# Editing a nanobody against a Streptomyces XRE-family regulator

An arginine on one helix of the target stood out at this site, met by a run of consecutive residues from the nanobody's CDR3 loop. The target was a Streptomyces transcriptional regulator with an XRE-family helix-turn-helix domain. All structures here were predicted, and every binding outcome was computed from them rather than measured.

Target sequence: MKMRAARRTARLTQQQLADRIECEVKSISRWENGYRAPDLNDLIRIADALGVPLADLVRDPAAGAGDPPAAGR

Starting nanobody: QVQLQESGGGLVQAGSSLRLACAATGSDVLPPYMGWYRQAPGKQRGMVAIINVFGSTNYADSVKGRFTISRDNAKNTVYLQMNSLKPEDTATYYCHAQDNLYRRGELVKYDYWGQGTQVTVSS

The two are predicted to dock like this:
Amino acid sequence: MKMRAARRTARLTQQQLADRIECEVKSISRWENGYRAPDLNDLIRIADALGVPLADLVRDPAAGAGDPPAAGR
Amino acid sequence: QVQLQESGGGLVQAGSSLRLACAATGSDVLPPYMGWYRQAPGKQRGMVAIINVFGSTNYADSVKGRFTISRDNAKNTVYLQMNSLKPEDTATYYCHAQDNLYRRGELVKYDYWGQGTQVTVSS
């Protein structure tokens, strides 16, 4: 759900995102529609390709501003 | 294949303001990170400000409170509003974009640079 909004903001089609993270476009569709959850490695690749902190993909964005992209928990 | 075109540089007196613009062309996709770097003679190129497509920003300490980066995703253009300019801000300012993608299972980062625009602040 949050992933679709981030992808659309970056102006990527599902196919373009799939190409950039080397996955099948069906995986993007299933993740965005809620049929399947991405695993941690998938989320990392998505975050890298979209240029967002991983936390912003998995949580509400209330506190994510200013954190370095490499910061984990 | 992103191409970056800077504008807005010039010679100004200390205390003045300037607004730099950088338009990105050659791709329909927005680069995840865009920003401004600067290099004064005899110094290394350093980060000034970065912004992602979602509006999150990061600034060098030396410019916090004086400079504001903003991004117009519809025009694929990034701006640097520079207020309260000091002679120490004199430098060539470069627009930068970073694009990230996976190739053969590895993250590859592509960096794109503009030609630079001169900002000179006189006392």

Numbering runs sequentially along each chain and follows no antibody scheme. Each design was built from the incumbent, the best design up to that point, and all edits were in the binder.

## Tyr33Ala

Tyr33 in CDR1 hydrogen-bonded to the backbone of target Gly51 and lay against both that residue and target Pro69. Scoring Tyr33Ala suggested better predicted binding, and the design became the incumbent. Alanine made no steady contact, while binder Phe54 gained one with target Asp56. Removing the ring may have let neighboring CDR2 settle closer, though the contacts did not fully explain the gain.

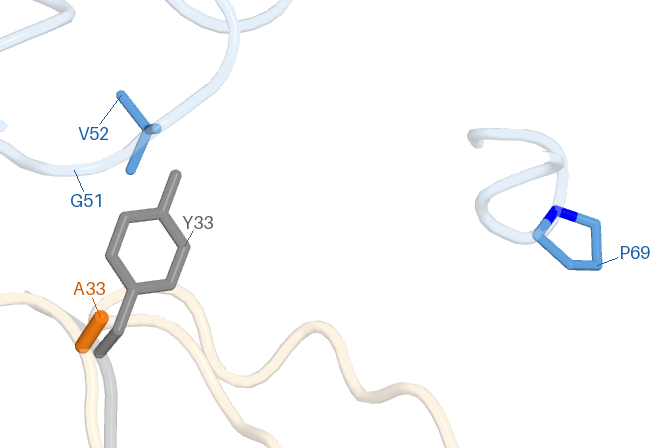
Tyr33Ala beside target Gly51, Val52 and Pro69, with the old side chain gray, the new one orange and target residues blue. In every panel, a dashed line is a polar contact in that particular model; some don't hold up in repeat predictions, and the text doesn't count them.

## Tyr102Leu

Tyr102 in CDR3 sat among target Ile21, Glu22, Arg45 and Asp48, hydrogen-bonding to Asp48 and, backbone to backbone, to Arg20. The Tyr102Leu variant was predicted to bind far less tightly than the incumbent and was dropped. It had no reliable placement on the target. Leucine probably could replace neither the flat ring nor its polar tip.

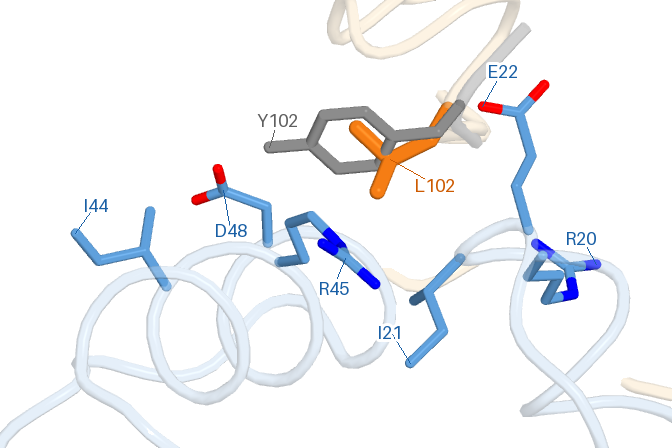
Tyr102Leu among target Arg20, Ile21, Glu22, Arg45 and Asp48.

## Tyr102Met and Arg103Asn

This design changed the same tyrosine along with binder Arg103, which only grazed target Asp19 and Glu22. Judged against the incumbent, the pair conferred greatly diminished predicted binding and was not kept. Again no dependable binding geometry emerged. Losing the well-connected tyrosine was the likelier cause, but the edits were not separated.

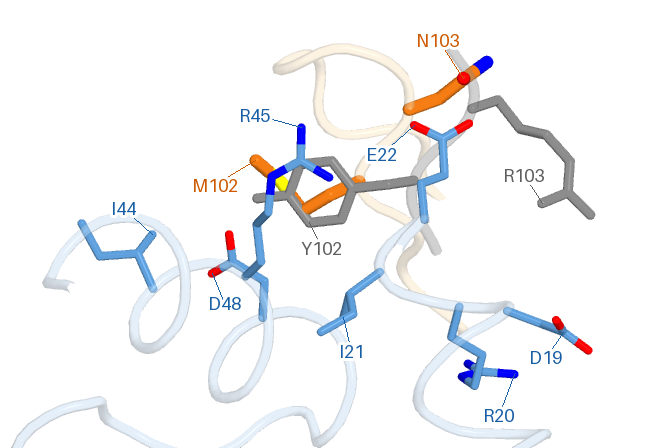
Tyr102Met and Arg103Asn laid onto the earlier design's pose, near target Asp19, Arg20, Glu22 and Asp48.

## Leu101Gly

Leu101 in CDR3 rested against target Arg20. With Leu101Gly, predicted binding went down, and leucine stayed. Glycine scarcely reached the arginine. The edit probably removed useful cover for that long side chain and may also have loosened the loop.

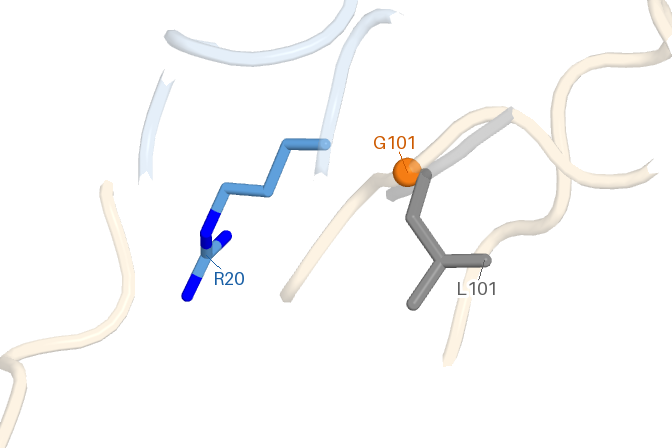
Leu101Gly next to target Arg20.

## Phe54Tyr

Phe54 in CDR2 contacted target Ala6, Val52 and Asp56. Built from the incumbent, the Phe54Tyr variant was the weaker predicted binder and was set aside. Tyrosine hydrogen-bonded to target Asp56 and touched Thr9 instead of Ala6, while binder Asn73 lost its hydrogen bond to the target's Thr9 backbone. The hydroxyl seemed to shift the ring on this partly nonpolar patch, at a cost the new bond did not repay.

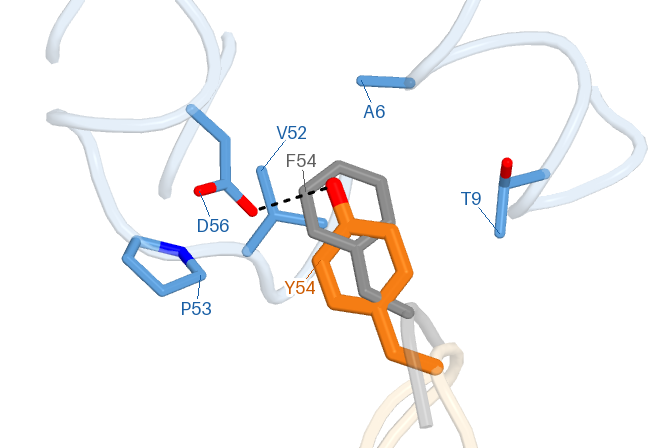
Phe54Tyr with target Ala6, Thr9, Val52 and Asp56.

## Tyr102Gln

Glutamine replaced binder Tyr102, whose contacts included target Ile21, Arg45 and Asp48. The computed call on binding was strongly unfavorable, so the incumbent stood. The variant could not be placed with confidence. Glutamine can donate hydrogen bonds, but polarity apparently was not enough without the ring's reach and surface.

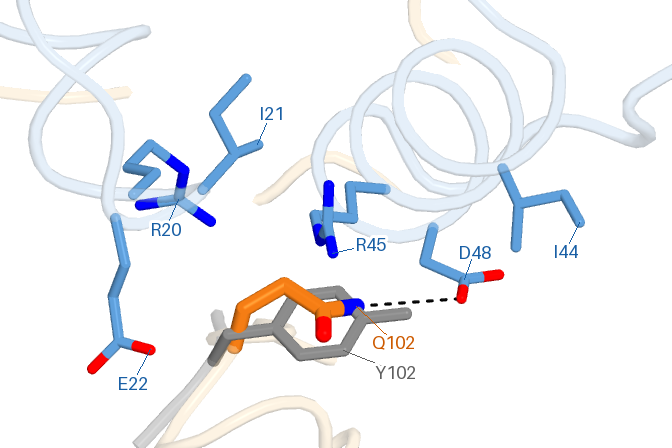
Tyr102Gln with target Arg20, Ile21, Glu22, Arg45 and Asp48.

## Val29Thr and Leu30Phe

In CDR1, Val29 touched target Leu12 and Leu30 touched target Arg11. Scoring the pair suggested better predicted binding, and both edits were carried forward.

The new residues kept those partners, and Phe30 added a backbone-to-backbone hydrogen bond with target Ala10. Binder Val53 gained target Ala6, and binder Phe54 gained target Lys2 and Leu57, although binder Asn73 lost its bond to target Thr9. CDR1 and CDR2 appeared to seat better together, but neither edit could be credited alone.

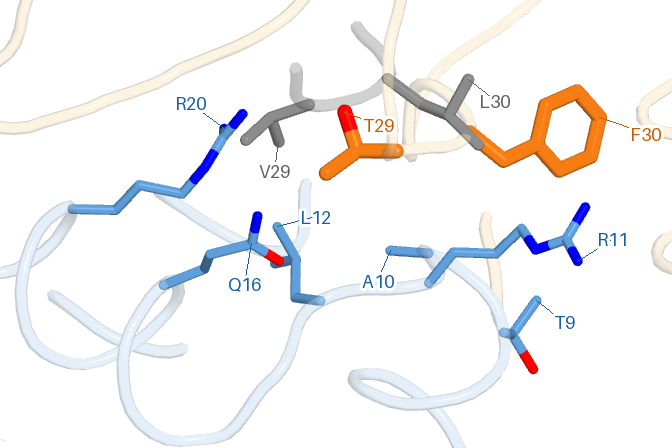
Val29Thr and Leu30Phe alongside target Ala10, Arg11 and Leu12.

## Leu101Met

Binder Leu101, still lying against target Arg20, was changed to methionine. The variant was predicted to bind more tightly than the incumbent and replaced it. Met101 kept the arginine contact. Binder Asn73 gained a backbone hydrogen bond to target Arg11, while binder Asn100 lost one to target Arg20. A flexible, unbranched chain may have fitted along the arginine better.

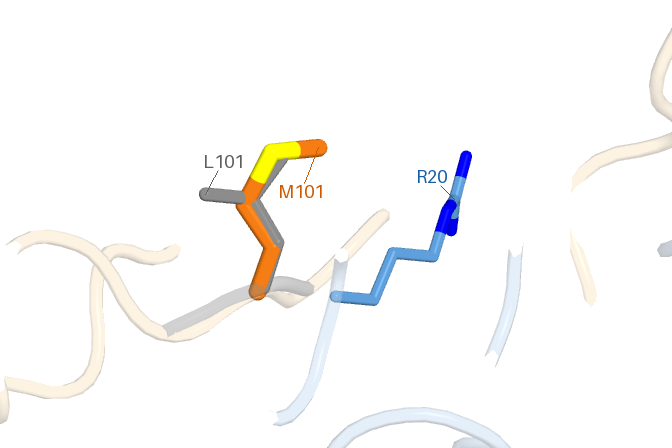
Leu101Met beside target Arg20.

## Asp99Ser

Asp99 in CDR3 formed a salt bridge with target Arg20. When it became serine, modelled binding went down, and the edit was discarded. Ser99 still hydrogen-bonded to the arginine, which suggested that a neutral partner could not stand in for a charged one.

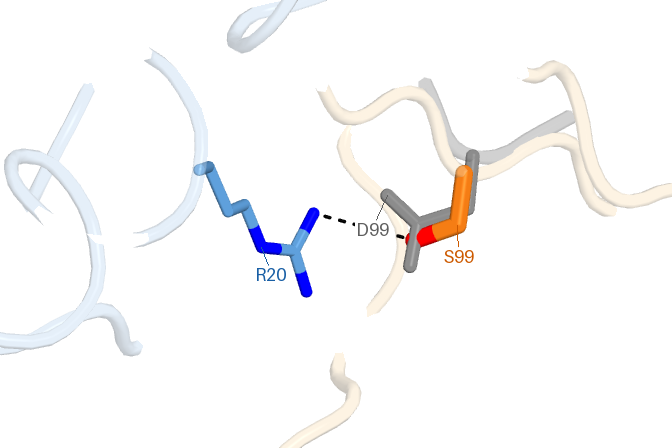
Asp99Ser beside target Arg20.

## Asp99Phe

The same aspartate, paired with target Arg20, was next exchanged for phenylalanine. This variant was a weaker predicted binder than the incumbent and was not retained. The ring leaned on the arginine, but that contact was probably worth less than the salt bridge it replaced.

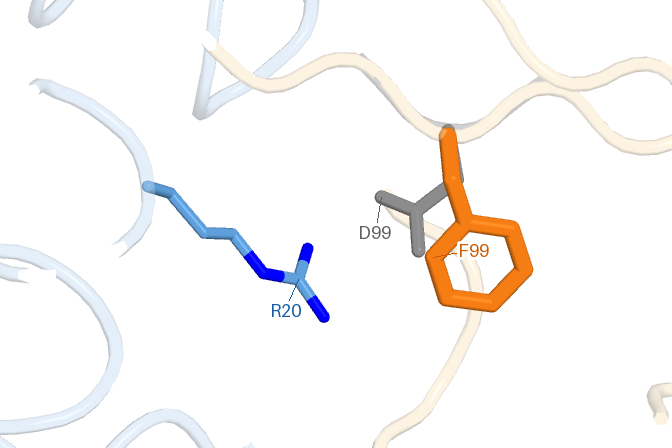
Asp99Phe beside target Arg20.

## Asp99Glu

Asp99Glu lengthened the acidic partner of target Arg20 by one methylene group. The call on predicted binding was favorable, and this design became the incumbent. Glu99 preserved the salt bridge. Its extra reach may have improved the geometry of the charge pair, although the contacts themselves showed no difference.

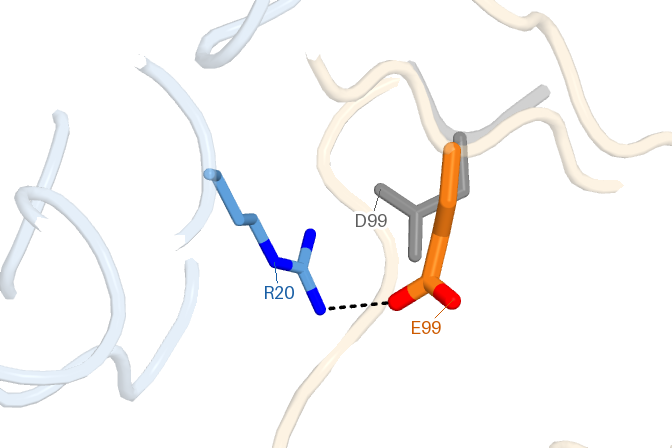
Asp99Glu beside target Arg20.

## Asn52Thr and Tyr102Phe

Asn52 in CDR2 touched target Val52, while binder Tyr102 still hydrogen-bonded to target Asp48. Scoring the two edits suggested far poorer predicted binding, and neither was kept.

Thr52 still met target Val52. Phe102 retained the ring contacts and the backbone bond but lost the hydrogen bond to target Asp48. A new hydrogen bond from binder Ser56 to target Asp56 and a contact between binder Asn100 and target Ala49 did not compensate. The missing tyrosine hydroxyl was a plausible cause, though Asn52Thr may have contributed.

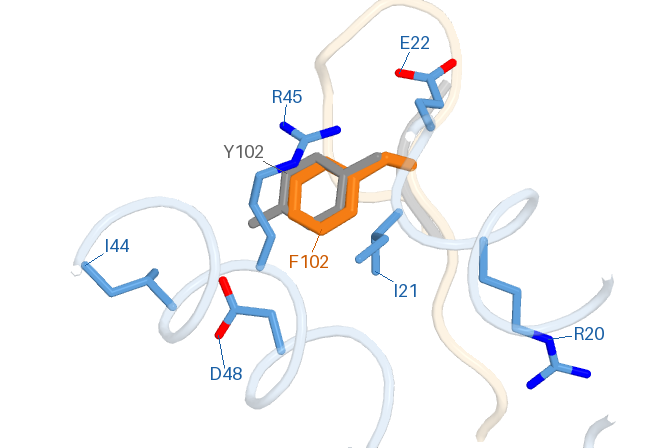
Tyr102Phe among target Arg20, Ile21, Glu22, Arg45 and Asp48.

## Glu99Met

Binder Glu99, salt-bridged to target Arg20, was replaced by methionine. The variant was predicted to bind far less tightly than the incumbent, so glutamate remained.

Met99 only brushed the arginine. Hydrogen bonds from binder Phe30 to target Ala10 and from binder Asn76 to target Arg11 disappeared, as did the contact of binder Phe54 with target Lys2. Binder Val53 and Asn73 picked up target Ala10 and Thr9, respectively. Since methionine is about as long as glutamate, charge appeared to be what mattered most.

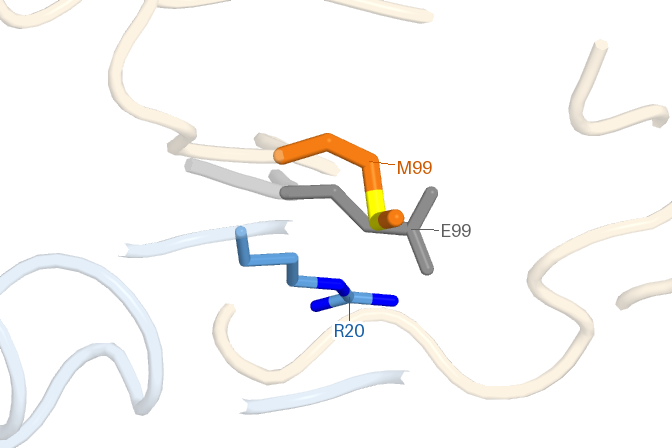
Glu99Met beside target Arg20.

## Asn52Tyr

Binder Asn52, resting on target Val52, was changed alone this time. Judged against the incumbent, Asn52Tyr conferred greatly diminished predicted binding and was rejected. Tyrosine made only glancing contact with target Gly51. Binder Phe30 and Asn76 no longer lay against target Arg11, and binder Phe54 lost target Leu57. The ring was probably too bulky here and disturbed the surrounding fit.

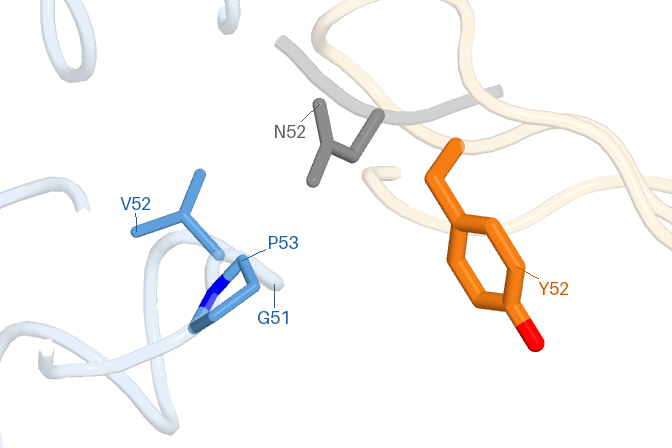
Asn52Tyr near target Gly51, Val52 and Pro53.

## Phe54Leu and Asn100Glu

Binder Phe54 now touched target Lys2, Ala6, Val52, Asp56 and Leu57, and Asn100 in CDR3 lay against target Asp48 and hydrogen-bonded to its backbone. With both edits made, expected binding fell sharply, and the incumbent was retained. The prediction gave no trustworthy arrangement of the complex. Leucine may have underfilled the patch, or glutamate may have been repelled by target Asp48, but the effects could not be told apart.

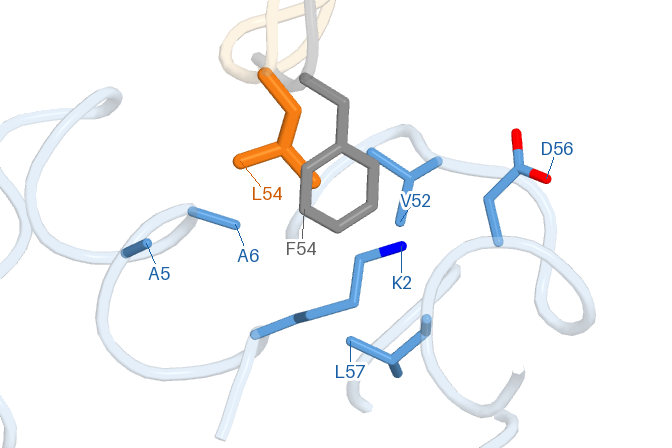
Phe54Leu laid onto the earlier design's pose, with target Lys2, Ala6, Val52, Asp56 and Leu57.

## Thr29Ile and Met101Arg

Binder Thr29 contacted target Leu12, and binder Met101 lay along target Arg20. The variant with both edits was by far the weaker predicted binder and was dropped. Both contacts survived, but Arg101 put a positive charge close to the target arginine, and binder Phe30 lost its packing against target Ala10. Repulsion was a likely reason, although a cost from Thr29Ile could not be excluded.

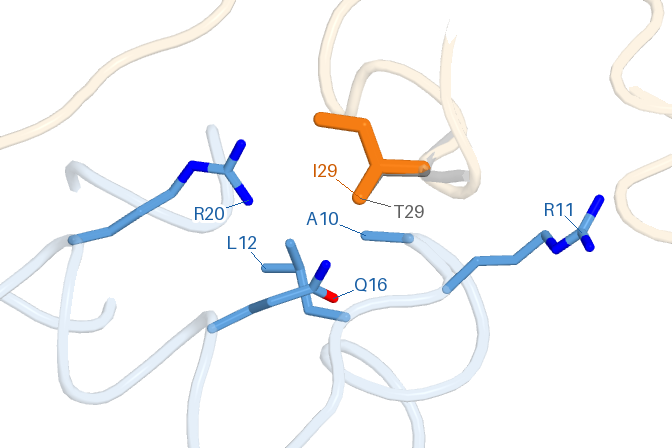
Thr29Ile near target Ala10, Arg11, Leu12, Gln16 and Arg20.

## Val29Thr, Leu30Phe, Tyr33Ala, Asp99Glu and Leu101Met together

The best design overall was the incumbent established by Asp99Glu, which carried these five edits. Its predicted binding was far better than that of the start, and its interface was modelled with confidence.

Final nanobody: QVQLQESGGGLVQAGSSLRLACAATGSDTFPPAMGWYRQAPGKQRGMVAIINVFGSTNYADSVKGRFTISRDNAKNTVYLQMNSLKPEDTATYYCHAQENMYRRGELVKYDYWGQGTQVTVSS

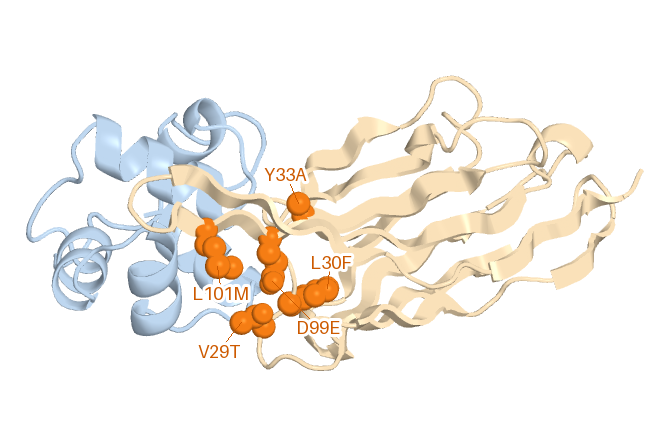
The whole final complex, with the target pale blue, the binder pale orange and side chains that differ from the start as orange spheres.

## What the predictions favored

Around target Arg20, the predictions favored an acid at binder position 99, glutamate over aspartate, and a nonpolar chain at 101, methionine over leucine. At binder position 102 they favored tyrosine, which combined ring contacts with a hydrogen bond to target Asp48. Every design that replaced it fared far worse.

In CDR2, they favored a compact asparagine at 52 and phenylalanine at 54, against the patch around target Ala6, Val52 and Leu57. In CDR1, they favored alanine at 33, plus Thr29 and Phe30 as a pair along target Ala10 to Leu12.

The binder edits to avoid, by these predictions, were a neutral residue at 99, glycine at 101, tyrosine at 52 or 54, and the loss of Tyr102. Like charges next to target Arg20 or Asp48 also looked unfavorable, though that evidence came only from paired edits.